Target, an archaeal NifU family SUF system FeS assembly protein: MSWTYNDEVMDRYQNPVKNGRMDNCDIKIDEASTTCGDKVVLYIKTNGNKIEDMRWEGDGCILSVVSTDLFCENSIGKEIRSIKETDDLAFVENFPVKISPGRINCVLLPLRAFRRGAKEK

Starting nanobody (VHH), numbered sequentially along the chain: QVQLVESGGGLVQAGGSLRLSCAASGITISEASTGWYRQAPGKERELVAGIIVYQDAIYYADSVKGRFTISRDNAKNTVYLQMNSLKPEDTAVYYCAAYVYRYSDHPYWGQGTQVTVSS

This is the structural model for those sequences.
């Protein structure tokens, strides 16, 4: 069976809602994938220990873009600690679309970048 | 009650091999996503290998790809990690984890088994 992405995945890839820089961010994380050469910059605005807004810039495969955009959107309102404690296997297990072979690291990119770079105040 | 029991750890010379086992009870591992994590002193726990049931996929961390193999024996309800070409950097406590589908709020963890690779 050939690998195809559904319309929902392609729509998010083509029309991300959290793509773009944030000049007044509190945390900026610049992370590159070790496997596929994908790169992400996360811009995080905080209110105390909670995420007020998160945006991203970068280049990557369809799943990197989709995962990163969803991660930014879904992180808003959550505590930094809660996001850092999200388990890799759980994150992949609960990813809302089928992951193409060999692209699990692309899915994990934003979570791992956040975990390594975000600090609680 | 879900219980995961790891075994097979120990001391081995660099270049050697070990096979870790994780015997499960209280769940059917053929229906559960399972994985091996490791944690070295002063480092965060990292996912080393995983069987992700709902993605029909197997994951390996880049640092172990080609050297480690995750597998399972459904008749024995056991998950394995075959570790070949071991390096001092692989020294860590290795933990088995398992998820019940749709209840992945938290995994069940084993007690851990120490792997020490001497140069």
């Amino acid at each position: 069976m050939s690998w195809t992405y559904n319309d929902e995945v392609m729509d998010r890839y083509q029309n991300p809602v959290k793509n773009g820089r944030m000049d007044n961010c509190d945390i900026k994380i610049d992370e590159a994938s070790t496997t596929c050469g994908d790169k992400v910059v996360l811009y995080i605005k905080t209110n105390g220990n909670k995420i007020e807004d998160m945006r991203w810039e970068g280049d990557g495969c369809i799943l990197s873009v989709v995962s990163t955009d969803l991660f930014c959107e879904n992180s808003i309102g959550k505590e930094i600690r809660s996001i850092k404690e999200t388990d890799d296997l759980a994150f992949v297990e609960n990813f809302p679309v089928k992951i193409s072979p060999g692209r699990i690291n692309c899915v994990l990119l934003p979570l791992r970048a956040f975990r390594r770079g975000a600090k609680e105040k | 009650q879900v219980q995961l029991v790891e075994s097979g750890g120990g001391l081995v010379q660099a270049g050697g091999s070990l096979r870790l086992s994780c015997a499960a009870s209280g769940i059917t591992i053929s229906e559960a996503s399972t994985g091996w994590y490791r944690q070295a002193p002063g480092k965060e726990r990292e996912l080393v290998a995983g069987i992700i049931v709902y993605q029909d996929a197997i994951y390996y961390a880049d640092s172990v790809k080609g050297r480690f193999t995750i597998s399972r024996d459904n008749a024995k309800n056991t998950v394995y990690l075959q570790m070949n070409s071991l390096k001092p950097e692989d020294t860590a406590v290795y933990y088995c984890a398992a998820y019940v589908y749709r209840y992945s709020d938290h995994p069940y963890w084993g007690q851990g088994t120490q792997v020490t690779v001497s140069s």

All structures and binding outcomes here came from computation, with no experimental measurement.

## Mutant 1

Y99R+P107T altered the binder's CDR3. Y99 had hydrogen-bonded to target D87 and rested on L89 and A90, while P107 had no persistent contact. The binder bearing both mutations was predicted to stick to the target better than the starting design, and became the working design. R99 kept the packing and formed a salt bridge with target E93, while T107 took over hydrogen bonding to D87. Engaging both acidic residues probably helped, although neither mutation was tested alone.

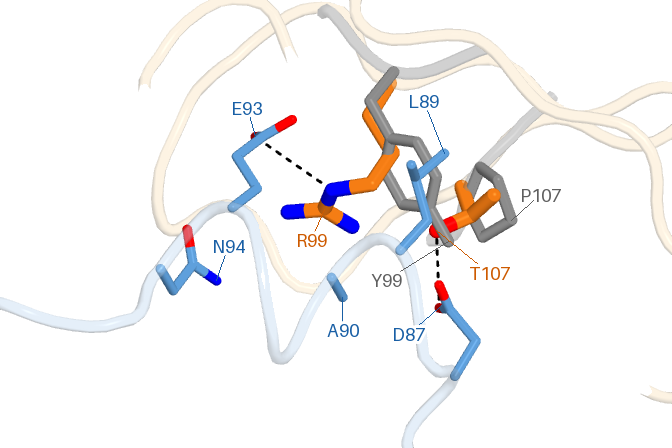
Y99R+P107T near target D87, L89, A90 and E93, with old side chains gray, new ones orange and target residues blue. Here and below, any dashes link polar atoms that lie close in one sampled model; the text counts only contacts that most of the models share.

## Mutant 2

In A57I+Y103K, A57 of CDR2 had only grazed target I104, and Y103 of CDR3 had lain against target N94 with a backbone hydrogen bond. The modelled interface bound about as well as before, and the working design was kept. I57 packed against target I99 and I104, but K103 made no lasting contact and binder R102 lost its bond to the E93 backbone. Gains and losses may have cancelled.

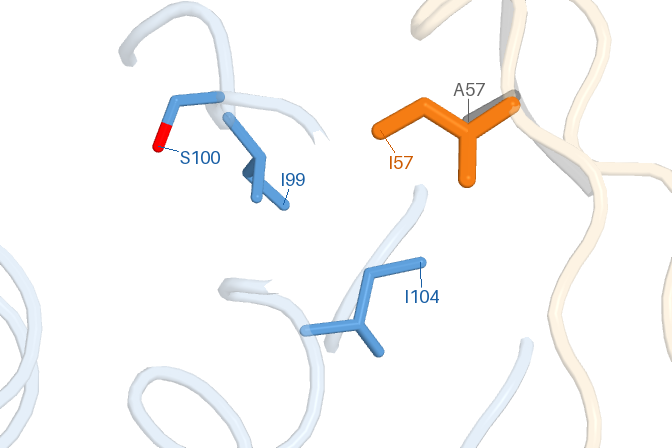
A57I beside target I99, S100 and I104.

## Mutant 3

T34M+R102G replaced a CDR1 residue that skimmed target L89 and a CDR3 arginine that hydrogen-bonded to the backbone of target E93 and F95. Next to the working design, this mutant was predicted to bind worse. M34 remained peripheral, G102 made no stable contact, and neighboring Y103 let go of target N94. Removing the arginine probably cost CDR3 an anchor.

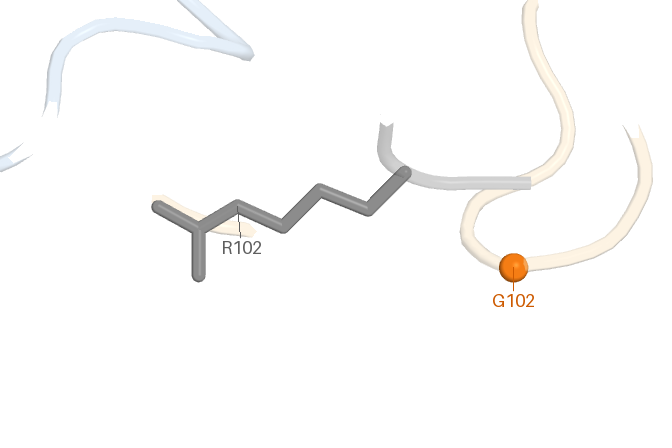
R102G, with the earlier binder superposed on the new pose.

## Mutant 4

Y59F+R102G combined the same arginine removal with a CDR2 mutation. Y59 had packed against target I104 and L108 and hydrogen-bonded to N105 and R112. The pair was computed to be strongly unfavorable. F59 kept the packing but, lacking a hydroxyl, made neither hydrogen bond, and G102 again offered no contact. The steeper decline than in mutant 3 suggested that the hydroxyl mattered.

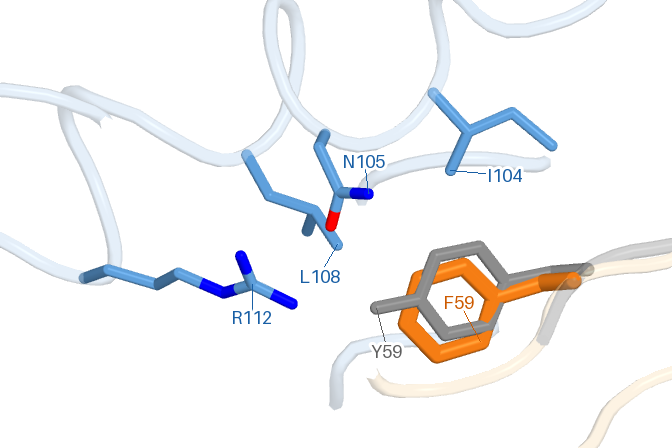
Y59F among target I104, N105, L108 and R112.

## Mutant 5

Y59L+R99K+Y103H changed the tyrosine facing target N105 and R112, the arginine paired with E93, and the tyrosine resting on N94. Predicted binding worsened sharply. The mutant could not be placed confidently on the target, so its contacts were unknown. Leucine lacks both the ring and hydroxyl of Y59, a plausible cause that could not be separated from the other mutations.

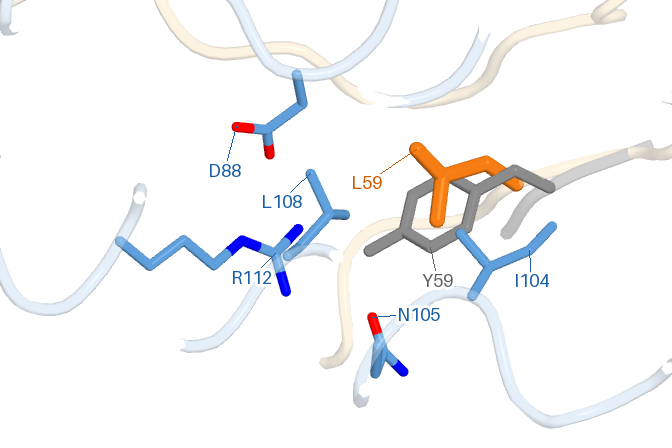
Y59L with target D88, I104, N105, L108 and R112.

## Mutant 6

S33R+I51L affected CDR1 and CDR2. S33 had touched target L89 and hydrogen-bonded to E93, whereas I51 had scarcely reached L89. This binder was expected to stick far less well than the working design. No reliable binding arrangement emerged. Although arginine could in principle pair with E93, it may have been too large for the space that serine occupied.

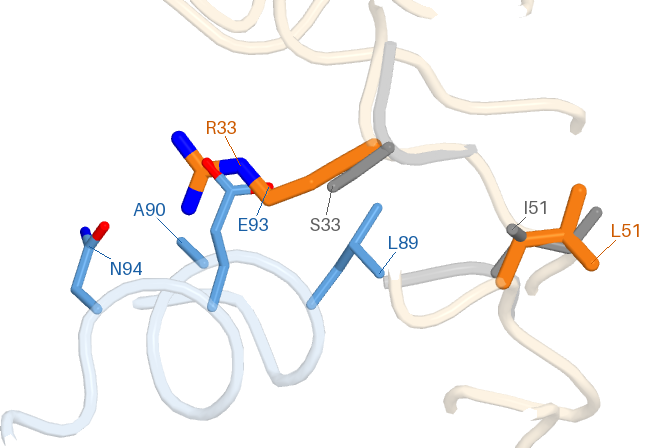
S33R+I51L near target L89, A90, E93 and N94, with the mutant superposed on the earlier pose.

## Mutant 7

Y59R+Y103Q replaced the binder tyrosines that had bonded to target N105 and R112 and to N94, respectively. The interface was predicted to bind far worse, and its geometry was uncertain. Arginine at binder position 59 would give up the aromatic ring and bring positive charge close to target R112, either of which could have contributed.

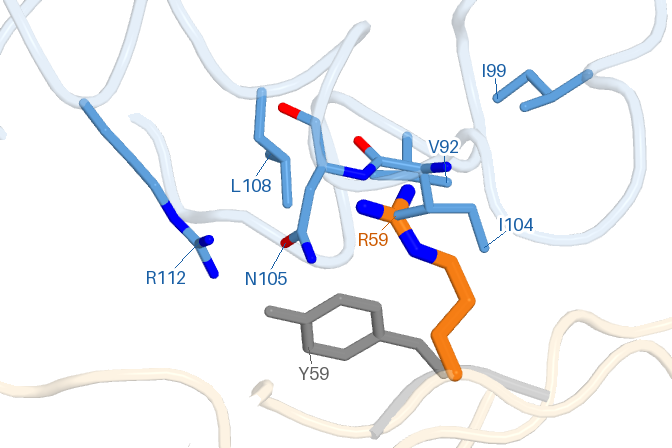
Y59R near target I104, N105, L108 and R112, with the mutant overlaid on the earlier pose.

## Mutant 8

Y59W+Y101V enlarged the ring beside target I104, N105, L108 and R112, and shortened a CDR3 residue that had only brushed E93. Against the working design, modelled binding was much weaker. W59 retained the packing and the hydrogen bond to N105 but merely rested against R112, and V101 remained marginal. The site appeared to need tyrosine's particular size and hydroxyl placement.

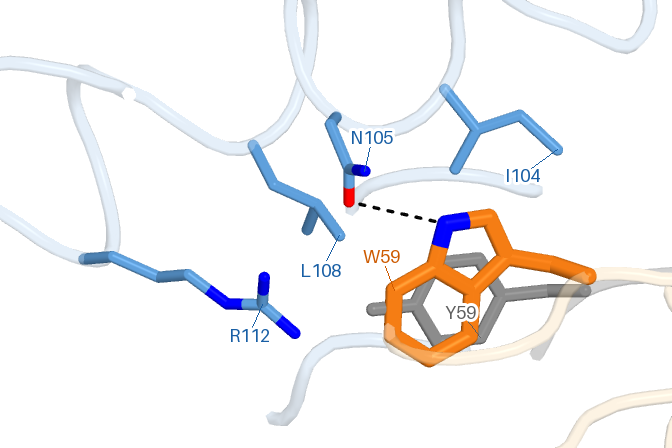
Y59W among target I104, N105, L108 and R112.

## Mutant 9

S33M+Y103N replaced the serine bonded to target E93 and the tyrosine lying on target N94. The combination was predicted to be highly unfavorable, and yielded no trustworthy pose. Since position 103 had tolerated lysine, suspicion fell on methionine, which is bulkier than serine and cannot reproduce its hydrogen bond.

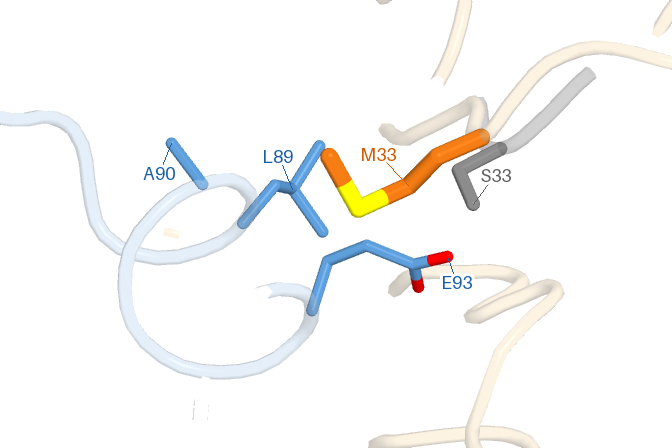
S33M beside target L89, A90 and E93.

## Mutant 10

S33L+A57H enlarged two small binder residues, one against target L89 and E93 and the other just within reach of I104. Computed binding deteriorated greatly, with no dependable placement on the target. Arginine, methionine and leucine at position 33 had now all accompanied this result, which suggested crowding, although H57 may have contributed here.

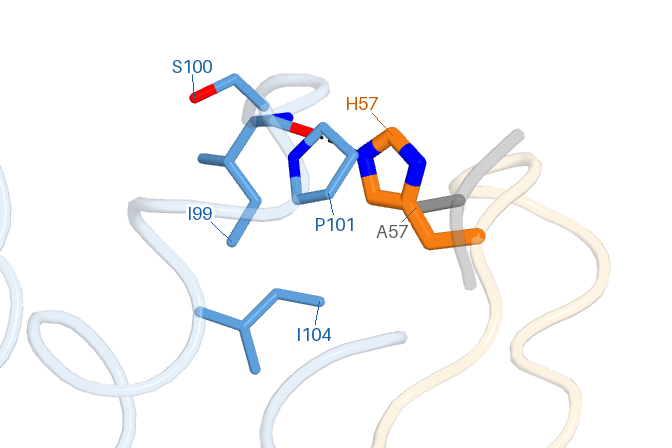
A57H beside target I99, S100, P101 and I104.

## Mutant 11

Y59F+R99I+R102H changed the binder side chains that had bonded to target N105 and R112, to the E93 carboxylate, and to the E93 and F95 backbone. The mutant was predicted to adhere far less well than the working design. F59 touched only I104, I99 of the binder packed on L89, A90 and E93 without a salt bridge, and H102 hardly reached the target. New backbone bonds from binder Y54 and S104 apparently could not offset these polar losses.

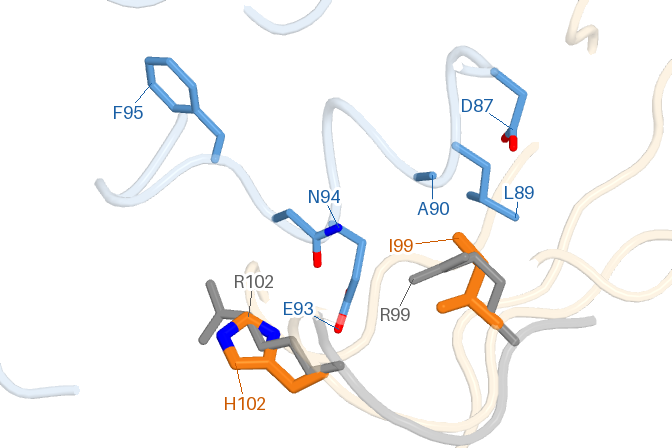
R99I+R102H near target L89, A90, E93, N94 and F95.

## Mutant 12

In I52F+Y101K, I52 of CDR2 had packed against target V92 and E93, while Y101 of CDR3 had only grazed E93. The interface was predicted to bind better, and this mutant became the working design. F52 extended the packing to target L89 and I104, and the backbone of binder V53 and Y54 gained hydrogen bonds to E93. K101 had no consistent contact, and R99 lost its salt bridge. Fuller coverage of the hydrophobic patch was the likeliest explanation, though I52F was not tested alone.

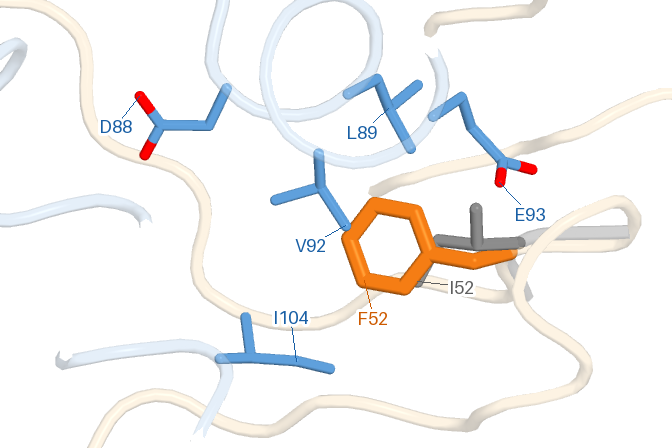
I52F against target L89, V92, E93 and I104.

## Mutant 13

A57V+R102Y+T107N altered the alanine near target I104, the arginine bonded to the E93 and F95 backbone, and the threonine bonded to D87. Relative to the working design, expected binding was weaker. V57 packed on I104 and N107 preserved the D87 bond, but Y102 had no steady partner. Framework residues E44 and D62 also lost contact with target R115 and T35, respectively. The result again pointed to the value of R102.

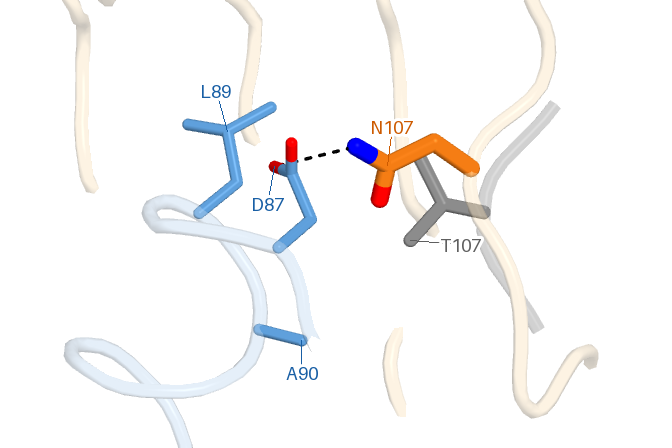
T107N beside target D87, L89 and A90.

## Mutant 14

S33G+R99H+D105E changed the serine bonded to target E93, the arginine resting on L89 and A90, and a CDR3 aspartate that skimmed N94. Together they had little predicted effect, and the working design stood. G33 lost the hydrogen bond, H99 added packing on E93, and E105 formed a salt bridge with target K78. Small size at position 33 seemed more important than the bond, although the gains may have masked a cost.

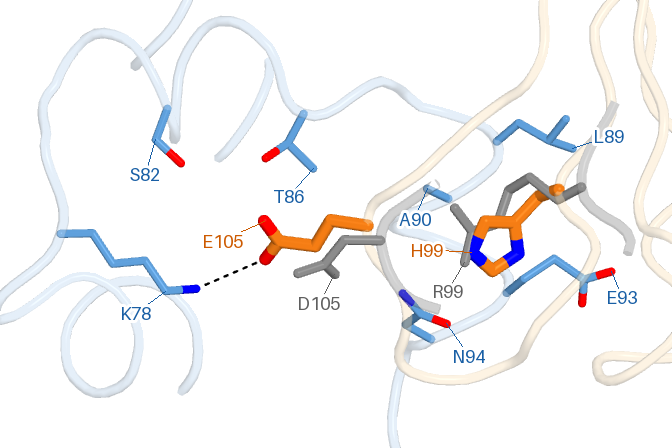
R99H+D105E with target K78, L89, A90, E93 and N94.

## Mutant 15

V53N+R102G replaced a CDR2 valine whose backbone bonded to target E93 and the arginine that held the E93 and F95 backbone. Predicted binding fell steeply, and no convincing complex was obtained. R102G had accompanied declines before, and asparagine may additionally have disturbed the CDR2 conformation that presented the backbone to E93.

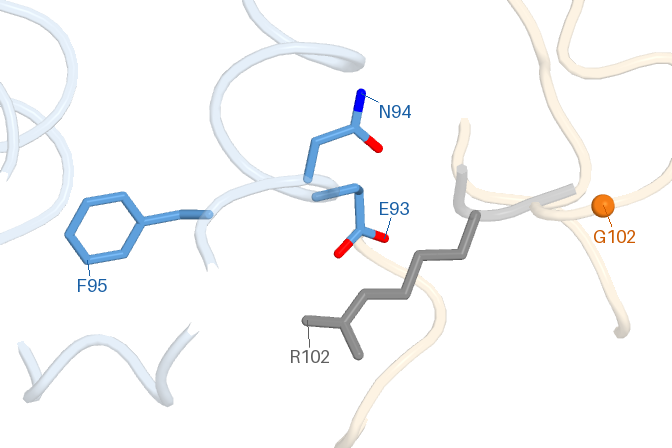
R102G near target E93, N94 and F95, with the mutant superposed on the earlier pose.

## Mutant 16

T34M+R99Y+Y103P changed the threonine at the edge of target L89, the arginine on L89 and A90, and the tyrosine on N94. This binder was predicted to stick better than the working design and replaced it. The restored Y99 packed on L89, A90 and E93 and hydrogen-bonded to N94, while M34 stayed peripheral and P103 made no lasting contact. Tyrosine may have suited position 99 now that the arginine's salt bridge was gone, and proline may have stiffened CDR3, but their contributions were not separated.

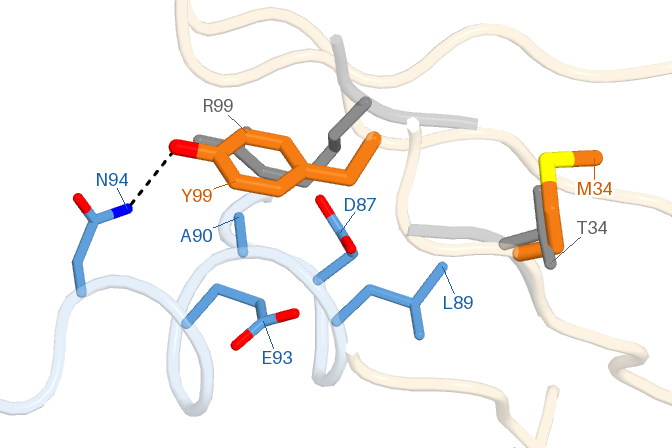
R99Y+T34M near target L89, A90, E93 and N94.

## Mutant 17

M34I+Y54R+Q55L altered the methionine near target L89 and two CDR2 residues. Y54 had packed on E93 and bonded to it through its backbone. Q55 had done likewise with its backbone, while packing on V92 and I99 and bonding to the backbone of V97 and I99. The modelled interface bound worse. I34 remained marginal and R54 added bonds to the target's E93 and F95 backbone, but L55 only packed on I99 and I104. Losing the glutamine's hydrogen bonds to this target loop probably outweighed the additions.

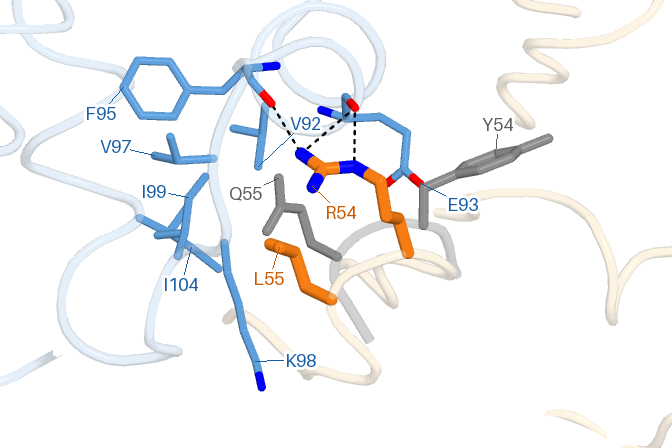
Q55L+Y54R with target E93, F95, V97, I99 and I104.

## Mutant 18

Y54D+D56S+Y99D replaced both tyrosines lying on target E93, along with a CDR2 aspartate that just reached K98. Compared with the working design, the mutant was predicted to bind far worse, and its position on the target was unresolved. The new aspartates would remove aromatic packing and place negative charge beside E93, making repulsion a likely factor.

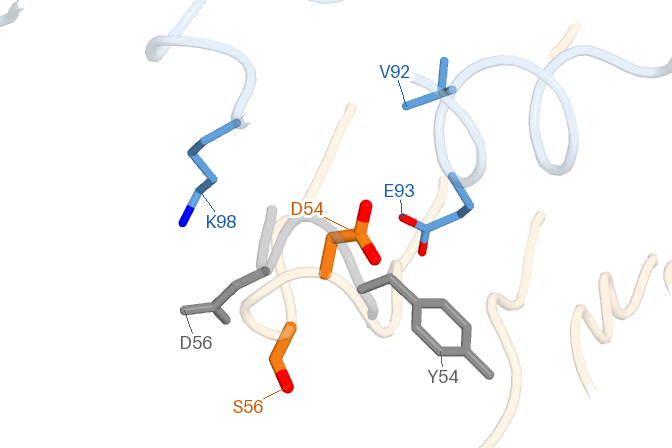
Y54D+D56S near target V92, E93 and K98, with the mutant overlaid on the earlier pose.

## Mutant 19

Y54H+T107H changed the tyrosine against target E93 and the threonine that packed on and bonded to D87. The pair was computed to be unfavorable and was not retained. H54 kept the E93 contacts, and H107 kept the D87 bond while shifting its packing to A90. These modest differences did not clearly explain the decline.

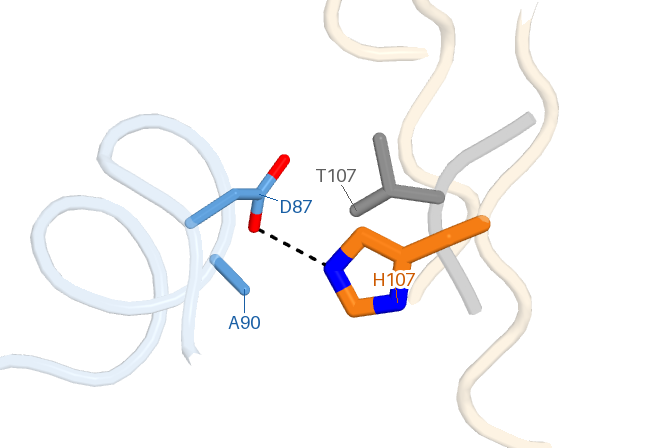
T107H beside target D87 and A90.

## Final design and target preferences

Mutant 16 was the best design overall, with a confidently modelled interface and far better predicted binding than the start. It carried T34M+I52F+Y101K+Y103P+P107T, position 99 having returned to tyrosine.

Final sequence: QVQLVESGGGLVQAGGSLRLSCAASGITISEASMGWYRQAPGKERELVAGIFVYQDAIYYADSVKGRFTISRDNAKNTVYLQMNSLKPEDTAVYYCAAYVKRPSDHTYWGQGTQVTVSS

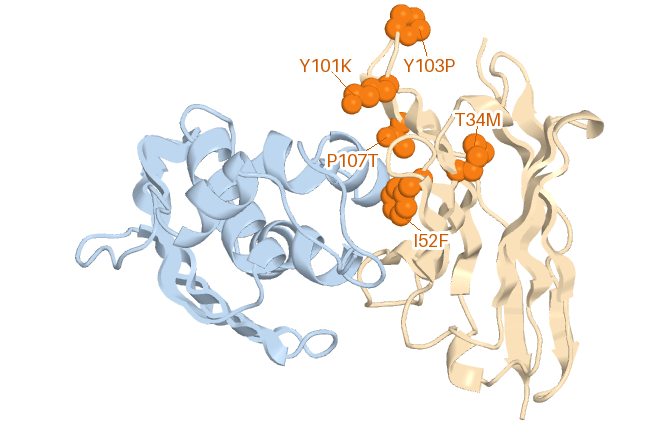
The whole final complex, with the target pale blue, the binder pale orange and side chains that differ from the start as orange spheres.

The predictions favored hydrophobic coverage of target L89, V92 and I104, surrounded by well-placed hydrogen bonds. Binder F52 spanned this patch, while framework Y37 and L47 covered L89. Target E93 was a hub, engaged by S33 and the backbone of binder residues 53 to 55 and flanked by Y54 and Y99. Target D87 was served by the hydroxyls of Y37 and T107, with W109 packed alongside.

The favored side chains were tyrosine at binder position 59, for target N105 and R112, and glutamine at 55, for the V97 and I99 backbone. Position 33 needed to stay small, and every mutant that replaced R102 fared worse, although that arginine was not among the final model's main contacts. Positions 34, 101 and 103 accepted substitution. Because mutations were always combined, these assignments remained inferences, but the predictions argued against bulk at 33, any replacement of Y59, acidic residues facing E93, and trading hydrogen bonds for hydrophobic contact alone.